# Nanobody substitutions against a Solanum Ninja-family protein

The target is a Ninja-family protein from Solanum, possibly a single domain of it: MVTIRFFKFLKITNEKSRVLSGESAKEVGEKLRNFLHTMPCVFYDGPNGKKTKGYLLYSSVRREDLKIVCSCHASFLTPTEFVKHGGGGDVENPLKHIDIVLA

The starting nanobody, numbered sequentially along its chain, is: EVQLVESGGGLVQPGGSLTLSCAASGSISSINLMAWYRQAPGKKRELVAGIFSNGVPFYMDSVKGRFTISRDNAKNSVYLQMNSLRAEDTAVYYCTAIKNVGSPYNQRFYWGQGTLVTVSS

Co-folded model of the target and the binder:
Amino acid sequence: MVTIRFFKFLKITNEKSRVLSGESAKEVGEKLRNFLHTMPCVFYDGPNGKKTKGYLLYSSVRREDLKIVCSCHASFLTPTEFVKHGGGGDVENPLKHIDIVLA
Amino acid sequence: EVQLVESGGGLVQPGGSLTLSCAASGSISSINLMAWYRQAPGKKRELVAGIFSNGVPFYMDSVKGRFTISRDNAKNSVYLQMNSLRAEDTAVYYCTAIKNVGSPYNQRFYWGQGTLVTVSS
């Protein structure tokens, strides 16, 4: 199992698309899109050892449209709501607290 | 391995209804979630609806109120009841199963071959 902070995942993918050119950049973009359409697993390690699991619903258009479906209630949650659902507080940058499973 | 067989697609008039079925077989223990995706011509594949193993469903906004996903555990099957169909619902519909492999966070996707739904007058 390979995991990374969601914030770092997005930073790395944005950097790759800016540095690459031509056919390589297009191929990276298509692979990323295909991965995100598979509803990758995300999780938050909350207080008292509580682990909260969800599935990322990807919109290819806007980051503010990110939704996570929690595995416990199938609730549609923003990243902020997902952290709160896991027992965290209101955090300024919830993507720094959420992990995404790559493989 | 998991095998998925979709059925129920066809030609229907706008406002009509169809029921899609997806039967799962093989190593079906630890399936977390079964879902329907669709892909219209020239469009990206998109999630439509899903149902968790505990029976709780979810729907994308474009189909909420028109589509109902359900599960029959005895038959290892999920169903997508599609009502009030519109031309924009025309697509190949794919069943998928998401199974845990080795840990509750390590997942594998299995896909069916797809079933075509055409909504046309």
């Amino acid at each position: 199992m390979v995991t990374i902070r969601f914030f770092k995942f997005l930073k790395i993918t944005n950097e790759k698309s800016r540095v690459l050119s031509g056919e390589s950049a297009k191929e990276v973009g298509e692979k990323l899109r295909n991965f995100l359409h598979t509803m990758p697993c995300v999780f938050y390690d909350g207080p008292n050892g509580k682990k909260t699991k969800g599935y990322l619903l990807y919109s290819s258009v806007r980051r503010e449209d990110l939704k996570i479906v929690c595995s416990c209630h199938a609730s549609f949650l923003t990243p902020t709501e997902f952290v709160k659902h896991g027992g965290g507080g209101d955090v300024e940058n919830p993507l720094k607290h959420i992990d995404i499973v790559l493989a | 391995e998991v095998q998925l067989v979709e059925s129920g697609g066809g030609l229907v008039q706008p406002g009509g209804s169809l029921t899609l079925s997806c039967a799962a077989s093989g190593s079906i223990s630890s399936i977390n979630l079964m879902a329907w995706y669709r892909q219209a011509p020239g469009k990206k594949r998109e999630l439509v609806a899903g149902i968790f193993s505990n029976g709780v469903p979810f729907y994308m906004d474009s189909v909420k109120g028109r589509f109902t996903i359900s599960r029959d555990n005895a038959k290892n099957s999920v169903y997508l009841q599609m009502n009030s169909l519109r031309a924009e619902d025309t697509a190949v519909y794919y069943c998928t199963a998401i199974k845990n492999v080795g840990s509750p966070y390590n997942q594998r996707f299995y896909w069916g071959q797809g079933t075509l739904v055409t909504v046309s007058s």

All structures and binding effects described here are predicted by computation, and none has been measured in a laboratory.

## F58M+Y105D

The mutant F58M+Y105D is a predicted loss against the starting design. It removes two aromatic rings from the binder, putting a flexible methionine in CDR2 and a short, acidic aspartate in CDR3. Neither design can be placed reliably on the target, so no contact explains the difference. The starting design remains the parent sequence, the best so far and the basis for the next mutant.

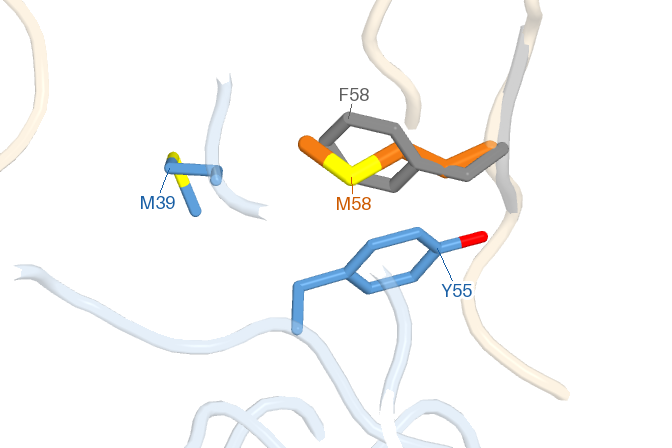
F58M near target Met39 and Tyr55, with the earlier binder laid onto the mutant's pose, the old side chain gray, the new one orange and target residues blue. The close-ups each come from a single predicted structure, whose polar contacts are dashed; the discussion ignores those that don't recur across predictions.

## I98L

With I98L in CDR3, the modelled interface improves. The binder now settles into a defined pose, with its Leu98 resting against Tyr55 on a target strand. Leucine and isoleucine are the same size, but leucine branches farther from the backbone, which may let it fit more easily beside the ring. I98L is carried into the parent sequence.

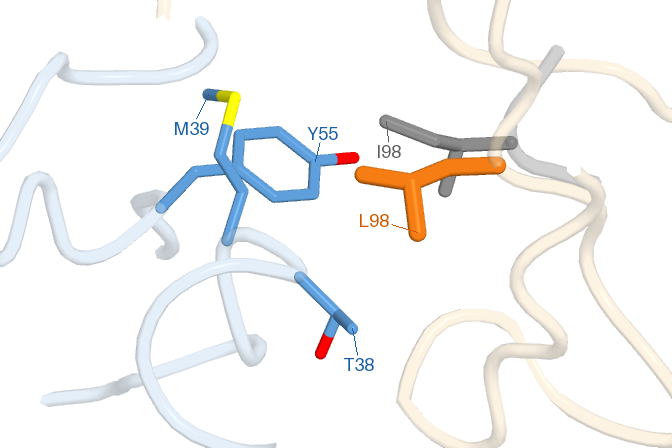
I98L with target Thr38, Met39 and Tyr55.

## L33F

L33F in CDR1 is expected to reduce affinity. In the parent sequence, Leu33 lies against target Met39, a hydrophobic pairing, whereas the mutant has no dependable pose. Phenylalanine is also hydrophobic, so its larger size and rigid shape are the likelier problem. Leu33 stays.

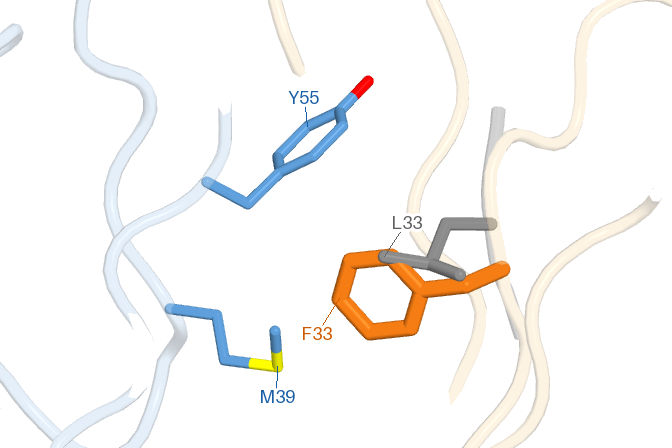
L33F beside target Met39 and Tyr55.

## N32D+F58Y

N32D+F58Y is predicted to be harmful. Binder Asn32 only grazes target Lys53 and Tyr55, while binder Phe58 sits against target Met39 and Phe76. After the substitutions, the binder's placement is uncertain. A tyrosine hydroxyl could be unwelcome among the nonpolar neighbours of position 58, but its effect cannot be separated from that of the new charge at 32.

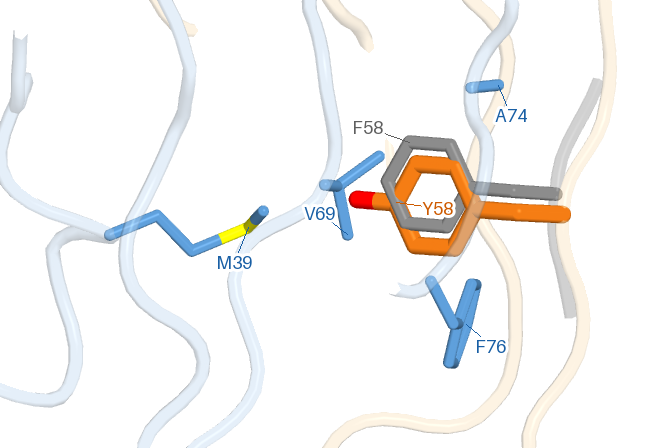
F58Y among target Met39, Val69, Ala74 and Phe76.

## V56M+Y105K+N106S

Under V56M+Y105K+N106S, the modelled interface deteriorates. In the parent sequence, Val56 touches target Ala74, Tyr105 spreads across target Met1, Phe43, Lys51 and Lys53, and Asn106 brushes target Met1 and Ala103. The mutant finds no clear pose. Replacing a broad ring with a positive charge beside two target lysines is a plausible cause, though the other substitutions may contribute.

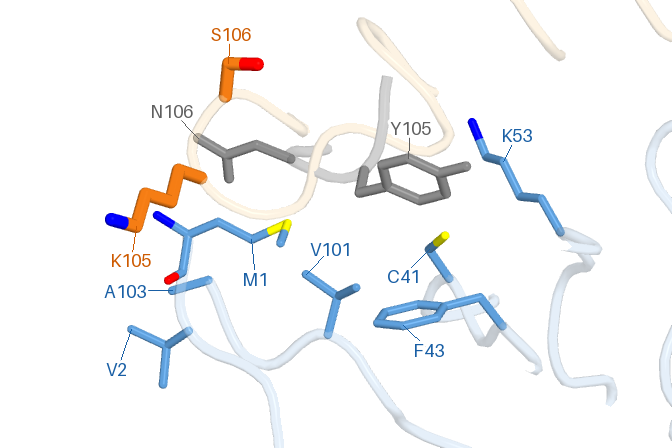
Y105K and N106S laid onto the parent's pose, near target Met1, Phe43, Lys53 and Ala103.

## P57V+F58M+Y59I

P57V+F58M+Y59I, three adjacent CDR2 substitutions, gives a predicted loss. Binder Phe58 makes this stretch's main contacts, with target Met39 and Phe76. Binder Tyr59 just reaches the same Phe76, and Pro57 has no lasting partner. The mutant cannot be positioned with confidence, perhaps because it lacks the flat ring at 58 or the backbone restraint of proline.

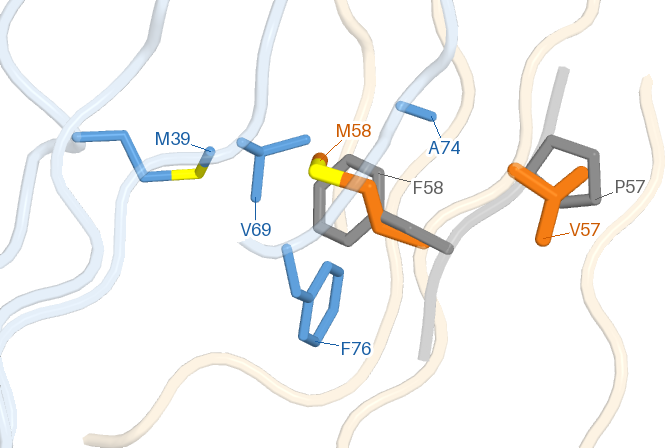
F58M and P57V overlaid on the parent's pose, with target Met39, Val69, Ala74 and Phe76.

## N106V+F109Y

N106V+F109Y is predicted to be harmless, without offering a gain. Binder Val106 sits more firmly against target Met1 than the asparagine does. Binder Tyr109 keeps the phenylalanine's contact with target Thr38 and adds hydrogen bonding to the backbone of Thr38 and Met39. That bonding may only repay the cost of taking a hydroxyl out of water. The parent sequence is unchanged.

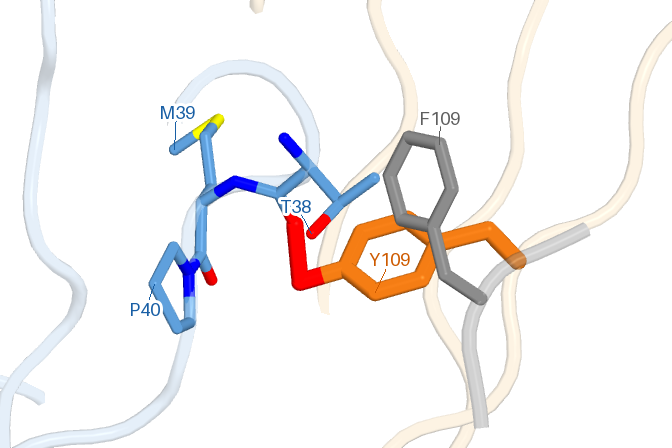
F109Y next to target Thr38, Met39 and Pro40.

## F52Y

F52Y in CDR2 produces a large predicted loss. Binder Phe52 nestles among target Tyr55, Val69 and Ala74, and adding a single hydroxyl leaves the mutant without a reliable pose. This mostly nonpolar patch probably has neither room nor a hydrogen-bonding partner for the extra oxygen. Because the substitution comes alone, the sensitivity can be assigned to position 52.

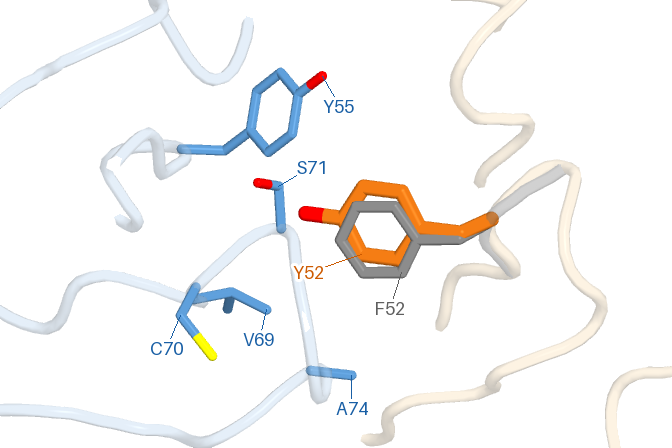
F52Y laid onto the parent's pose, amid target Tyr55, Val69, Cys70, Ser71 and Ala74.

## F52W+P57E

F52W+P57E is expected to reduce affinity sharply. Tryptophan brings a larger ring system to the spot where binder Phe52 meets target Tyr55, Val69 and Ala74, and glutamate replaces a proline with no stable target contact. No convincing pose results. Crowding at 52 would agree with F52Y, although a change in loop shape from P57E is also possible.

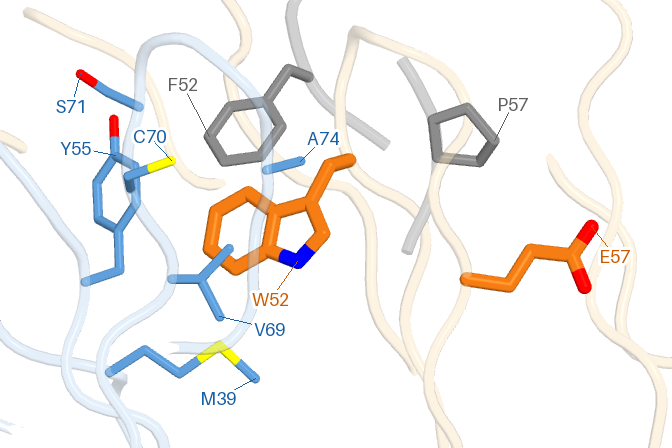
F52W and P57E with target Met39, Tyr55, Val69 and Ala74.

## I31M+L98I+F109Y

With I31M+L98I+F109Y, the modelled interface deteriorates severely. In the parent sequence, Ile31 has no steady partner, Leu98 contacts target Tyr55 and Phe109 contacts target Thr38. The mutant's pose is unresolved. The return to isoleucine at 98 is the leading suspect, since it reverses an isolated predicted gain and F109Y is tolerated alongside N106V. A cost from I31M cannot be excluded.

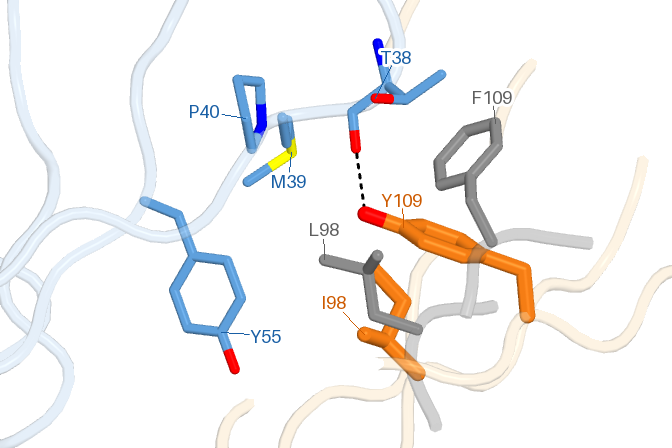
F109Y and L98I near target Thr38, Met39, Pro40 and Tyr55.

## P104W

P104W in CDR3 leaves predicted affinity about the same. Binder Pro104 hydrogen-bonds through its backbone to target Lys53, whereas tryptophan lies across target Met1, Cys41, Phe43, Lys51 and Lys53. Meanwhile, binder Tyr105 loses its contacts with the last three of these. The neighbouring rings appear to compete for one surface, so one largely replaces the other. The parent sequence keeps Pro104.

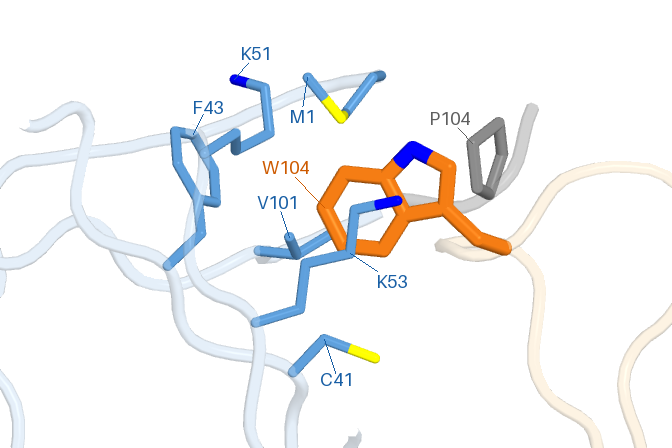
P104W with target Met1, Cys41, Phe43, Lys51 and Lys53.

## N32A+Y105M+Q107F

N32A+Y105M+Q107F is predicted to be very harmful. All three binder positions face the target's strands: Asn32 lightly touches target Lys53 and Tyr55, Tyr105 covers the patch around target Phe43, and Gln107 leans on target Tyr55. The mutant strips a polar group from each and has no trustworthy pose. Both shape and polarity change, and the loss cannot be traced to one position.

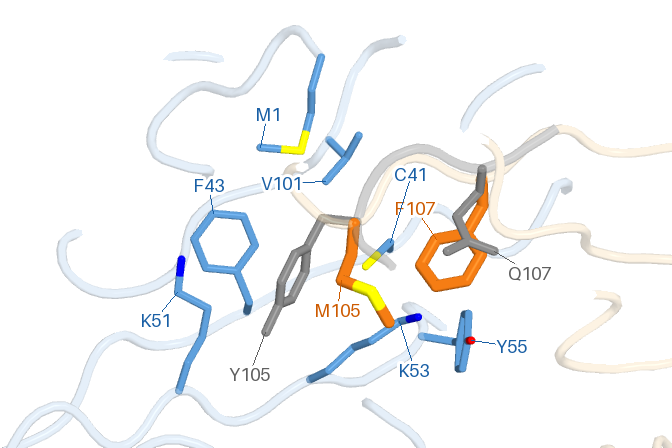
Y105M and Q107F overlaid on the parent's pose, with target Met1, Phe43, Lys51, Lys53 and Tyr55.

## F109N

F109N alone brings a large predicted loss. The ring of binder Phe109 rests on Thr38 in a target helix, and with asparagine there the binder's placement becomes unclear. Since tyrosine maintains this contact, the position seems to need a broad ring surface that a small polar amide cannot supply.

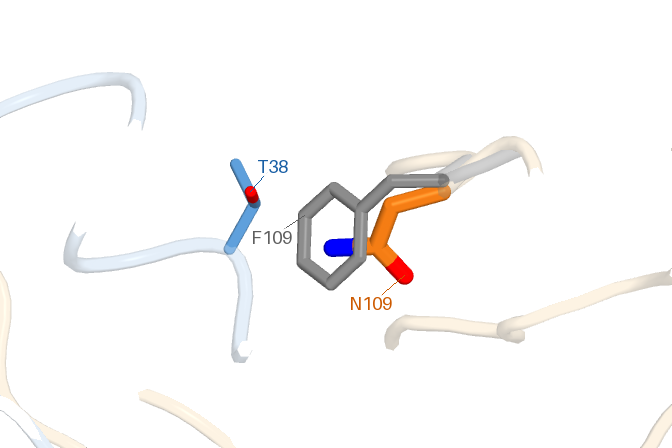
F109N laid onto the parent's pose, beside target Thr38.

## F52L+L98Y

F52L+L98Y is expected to reduce affinity. Binder Phe52 and Leu98 both touch target Tyr55, and Phe52 also reaches target Val69 and Ala74. Moving the aromatic ring from one position to the other yields no settled pose. Leucine may underfill the space at 52, or tyrosine may fit poorly at 98. The parent sequence still carries only I98L.

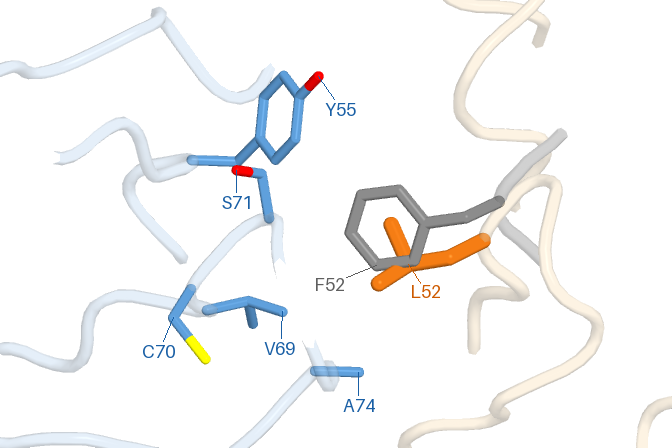
F52L among target Tyr55, Val69, Cys70, Ser71 and Ala74.

## V56R+N106D+F109Y

V56R+N106D+F109Y gives a large predicted gain. Binder position 56 trades valine's contact with target Ala74 for arginine's contact with target His73. Binder Asp106 settles against target Met1, and Tyr109 hydrogen-bonds to the target backbone at Thr38 and Met39 while still resting on Thr38. Elsewhere, binder Asn54 gains a hydrogen bond to the backbone of target Cys72, and binder Lys44 no longer lies near the like-charged target Arg33.

The long arginine may help seat CDR2 on the target loop containing Cys72 and His73. Similar contacts at 106 and 109 bring no benefit in N106V+F109Y, which supports that reading, but no mutant isolates V56R. All three substitutions enter the parent sequence.

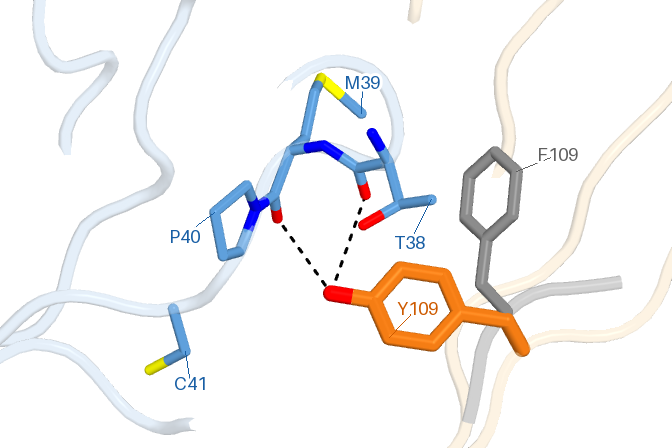
F109Y with target Thr38, Met39, Pro40 and Cys41.

## N32D+L98H

N32D+L98H is expected to enhance affinity. In the current parent sequence, Asn32 hydrogen-bonds to target Tyr55, and aspartate keeps that bond while adding a salt bridge to target Lys53. Binder His98 preserves leucine's contact with target Tyr55, also touches target Met39, and hydrogen-bonds to the backbone of Thr38 and Met39.

Each substitution thus adds a polar interaction without giving up an existing contact. Together they apparently outweigh the return of binder Lys44 to the vicinity of target Arg33. The result also casts more suspicion on F58Y in N32D+F58Y, though the backgrounds differ. Both substitutions are carried forward.

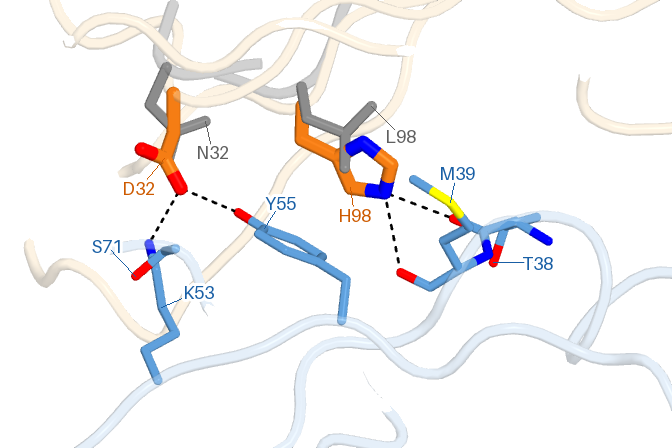
L98H and N32D near target Thr38, Met39, Lys53 and Tyr55.

## N54Y

N54Y is predicted to be neutral. Like the asparagine, binder Tyr54 hydrogen-bonds to the backbone of target Cys72, and it adds packing and backbone bonding with target Ser71. Binder Arg56 shifts its hydrogen bond from the backbone of target Cys72 to that of His73 and gains contact with target Ala74, while binder Phe52 loses target Cys70. These exchanges seem to cancel, and Asn54 stays.

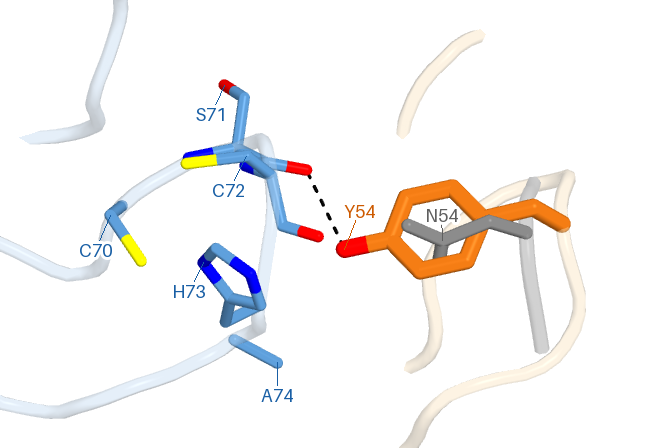
N54Y alongside target Cys70, Ser71, Cys72, His73 and Ala74.

## N54D+H98Y

With N54D+H98Y, the modelled interface deteriorates. Binder Asp54 loses the hydrogen bond to the backbone of target Cys72, possibly because aspartate lacks asparagine's donor group. Binder Tyr98 lies against target Thr38, Met39 and Tyr55, but retains backbone bonding only to Thr38. Binder Leu33 also parts from target Met39, and Phe52 from target Cys70, which could reflect crowding by the larger ring. Either substitution may be responsible, and neither is kept.

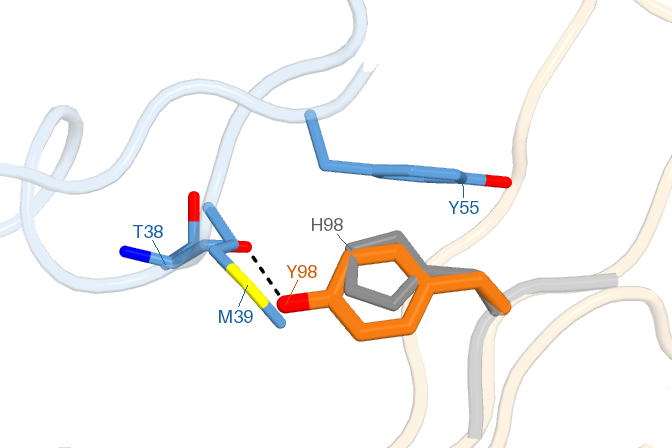
H98Y beside target Thr38, Met39 and Tyr55.

## D106N+Y109F

D106N+Y109F, which restores two starting residues, is predicted to be helpful. The contacts do not explain why: binder position 106 touches target Met1 and position 109 touches target Thr38 both before and after. In this parent sequence, Tyr109 no longer bonds to the stretch of target backbone that binder His98 engages, so its hydroxyl may be dispensable. Removing the charge at 106 could matter too. Both substitutions are kept.

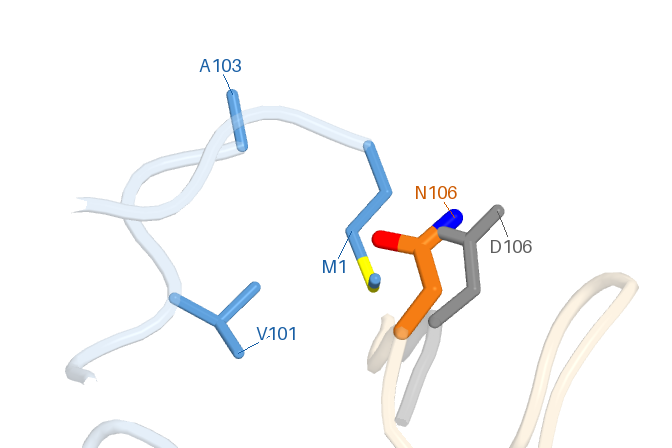
D106N with target Met1, Val101 and Ala103.

## The combined design: N32D+V56R+I98H

The best-ranked sequence in the series is: EVQLVESGGGLVQPGGSLTLSCAASGSISSIDLMAWYRQAPGKKRELVAGIFSNGRPFYMDSVKGRFTISRDNAKNSVYLQMNSLRAEDTAVYYCTAHKNVGSPYNQRFYWGQGTLVTVSS

It differs from the start by N32D+V56R+I98H, one substitution in each CDR. It represents a large predicted gain, and its interface is modelled with confidence.

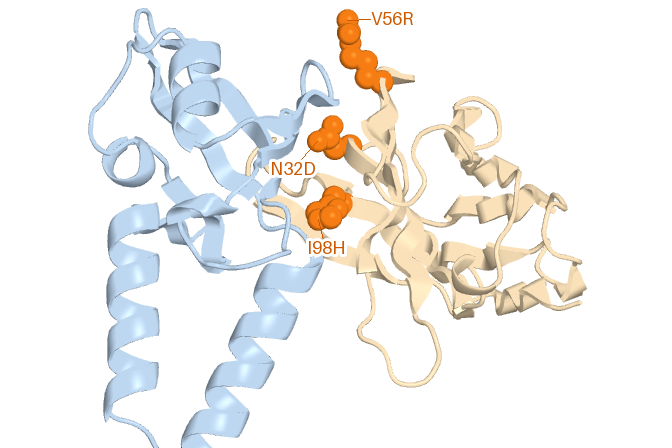
The whole final complex, with the target pale blue, the binder pale orange and the side chains of N32D, V56R and I98H as orange spheres.

## What this target wants from a binder

The predictions favor a closely fitted hydrophobic centre. Binder Phe52 and Phe58 together cover target Tyr55, Val69, Ala74 and Phe76, while binder Leu33 and the framework residues Tyr37 and Leu47 gather around target Met39. At binder position 98, histidine is the preferred fit, combining packing on target Met39 and Tyr55 with hydrogen bonds to the target backbone. Aromatic rings are also favored at binder 109, against target Thr38, and at binder 105, across target Phe43, Lys51 and Lys53.

Around that centre, the predictions favor polar side chains with specific partners. Binder Asp32 pairs with target Lys53, Gln107 hydrogen-bonds to target Tyr55, and Asn54 and Arg56 bond to the target loop backbone at Ser71 and Cys72.

The clearest substitutions to avoid are F52Y, F109N and L33F, each a predicted loss alone, along with isoleucine at 98. Other replacements of binder Phe52, changes to Phe58 or Tyr105, aspartate at 54 and tyrosine at 98 also fare poorly, though they are seen only in combinations. Extra aromatic bulk at 54 or 104 offers no predicted benefit, apparently because its new contacts come at a neighbour's expense.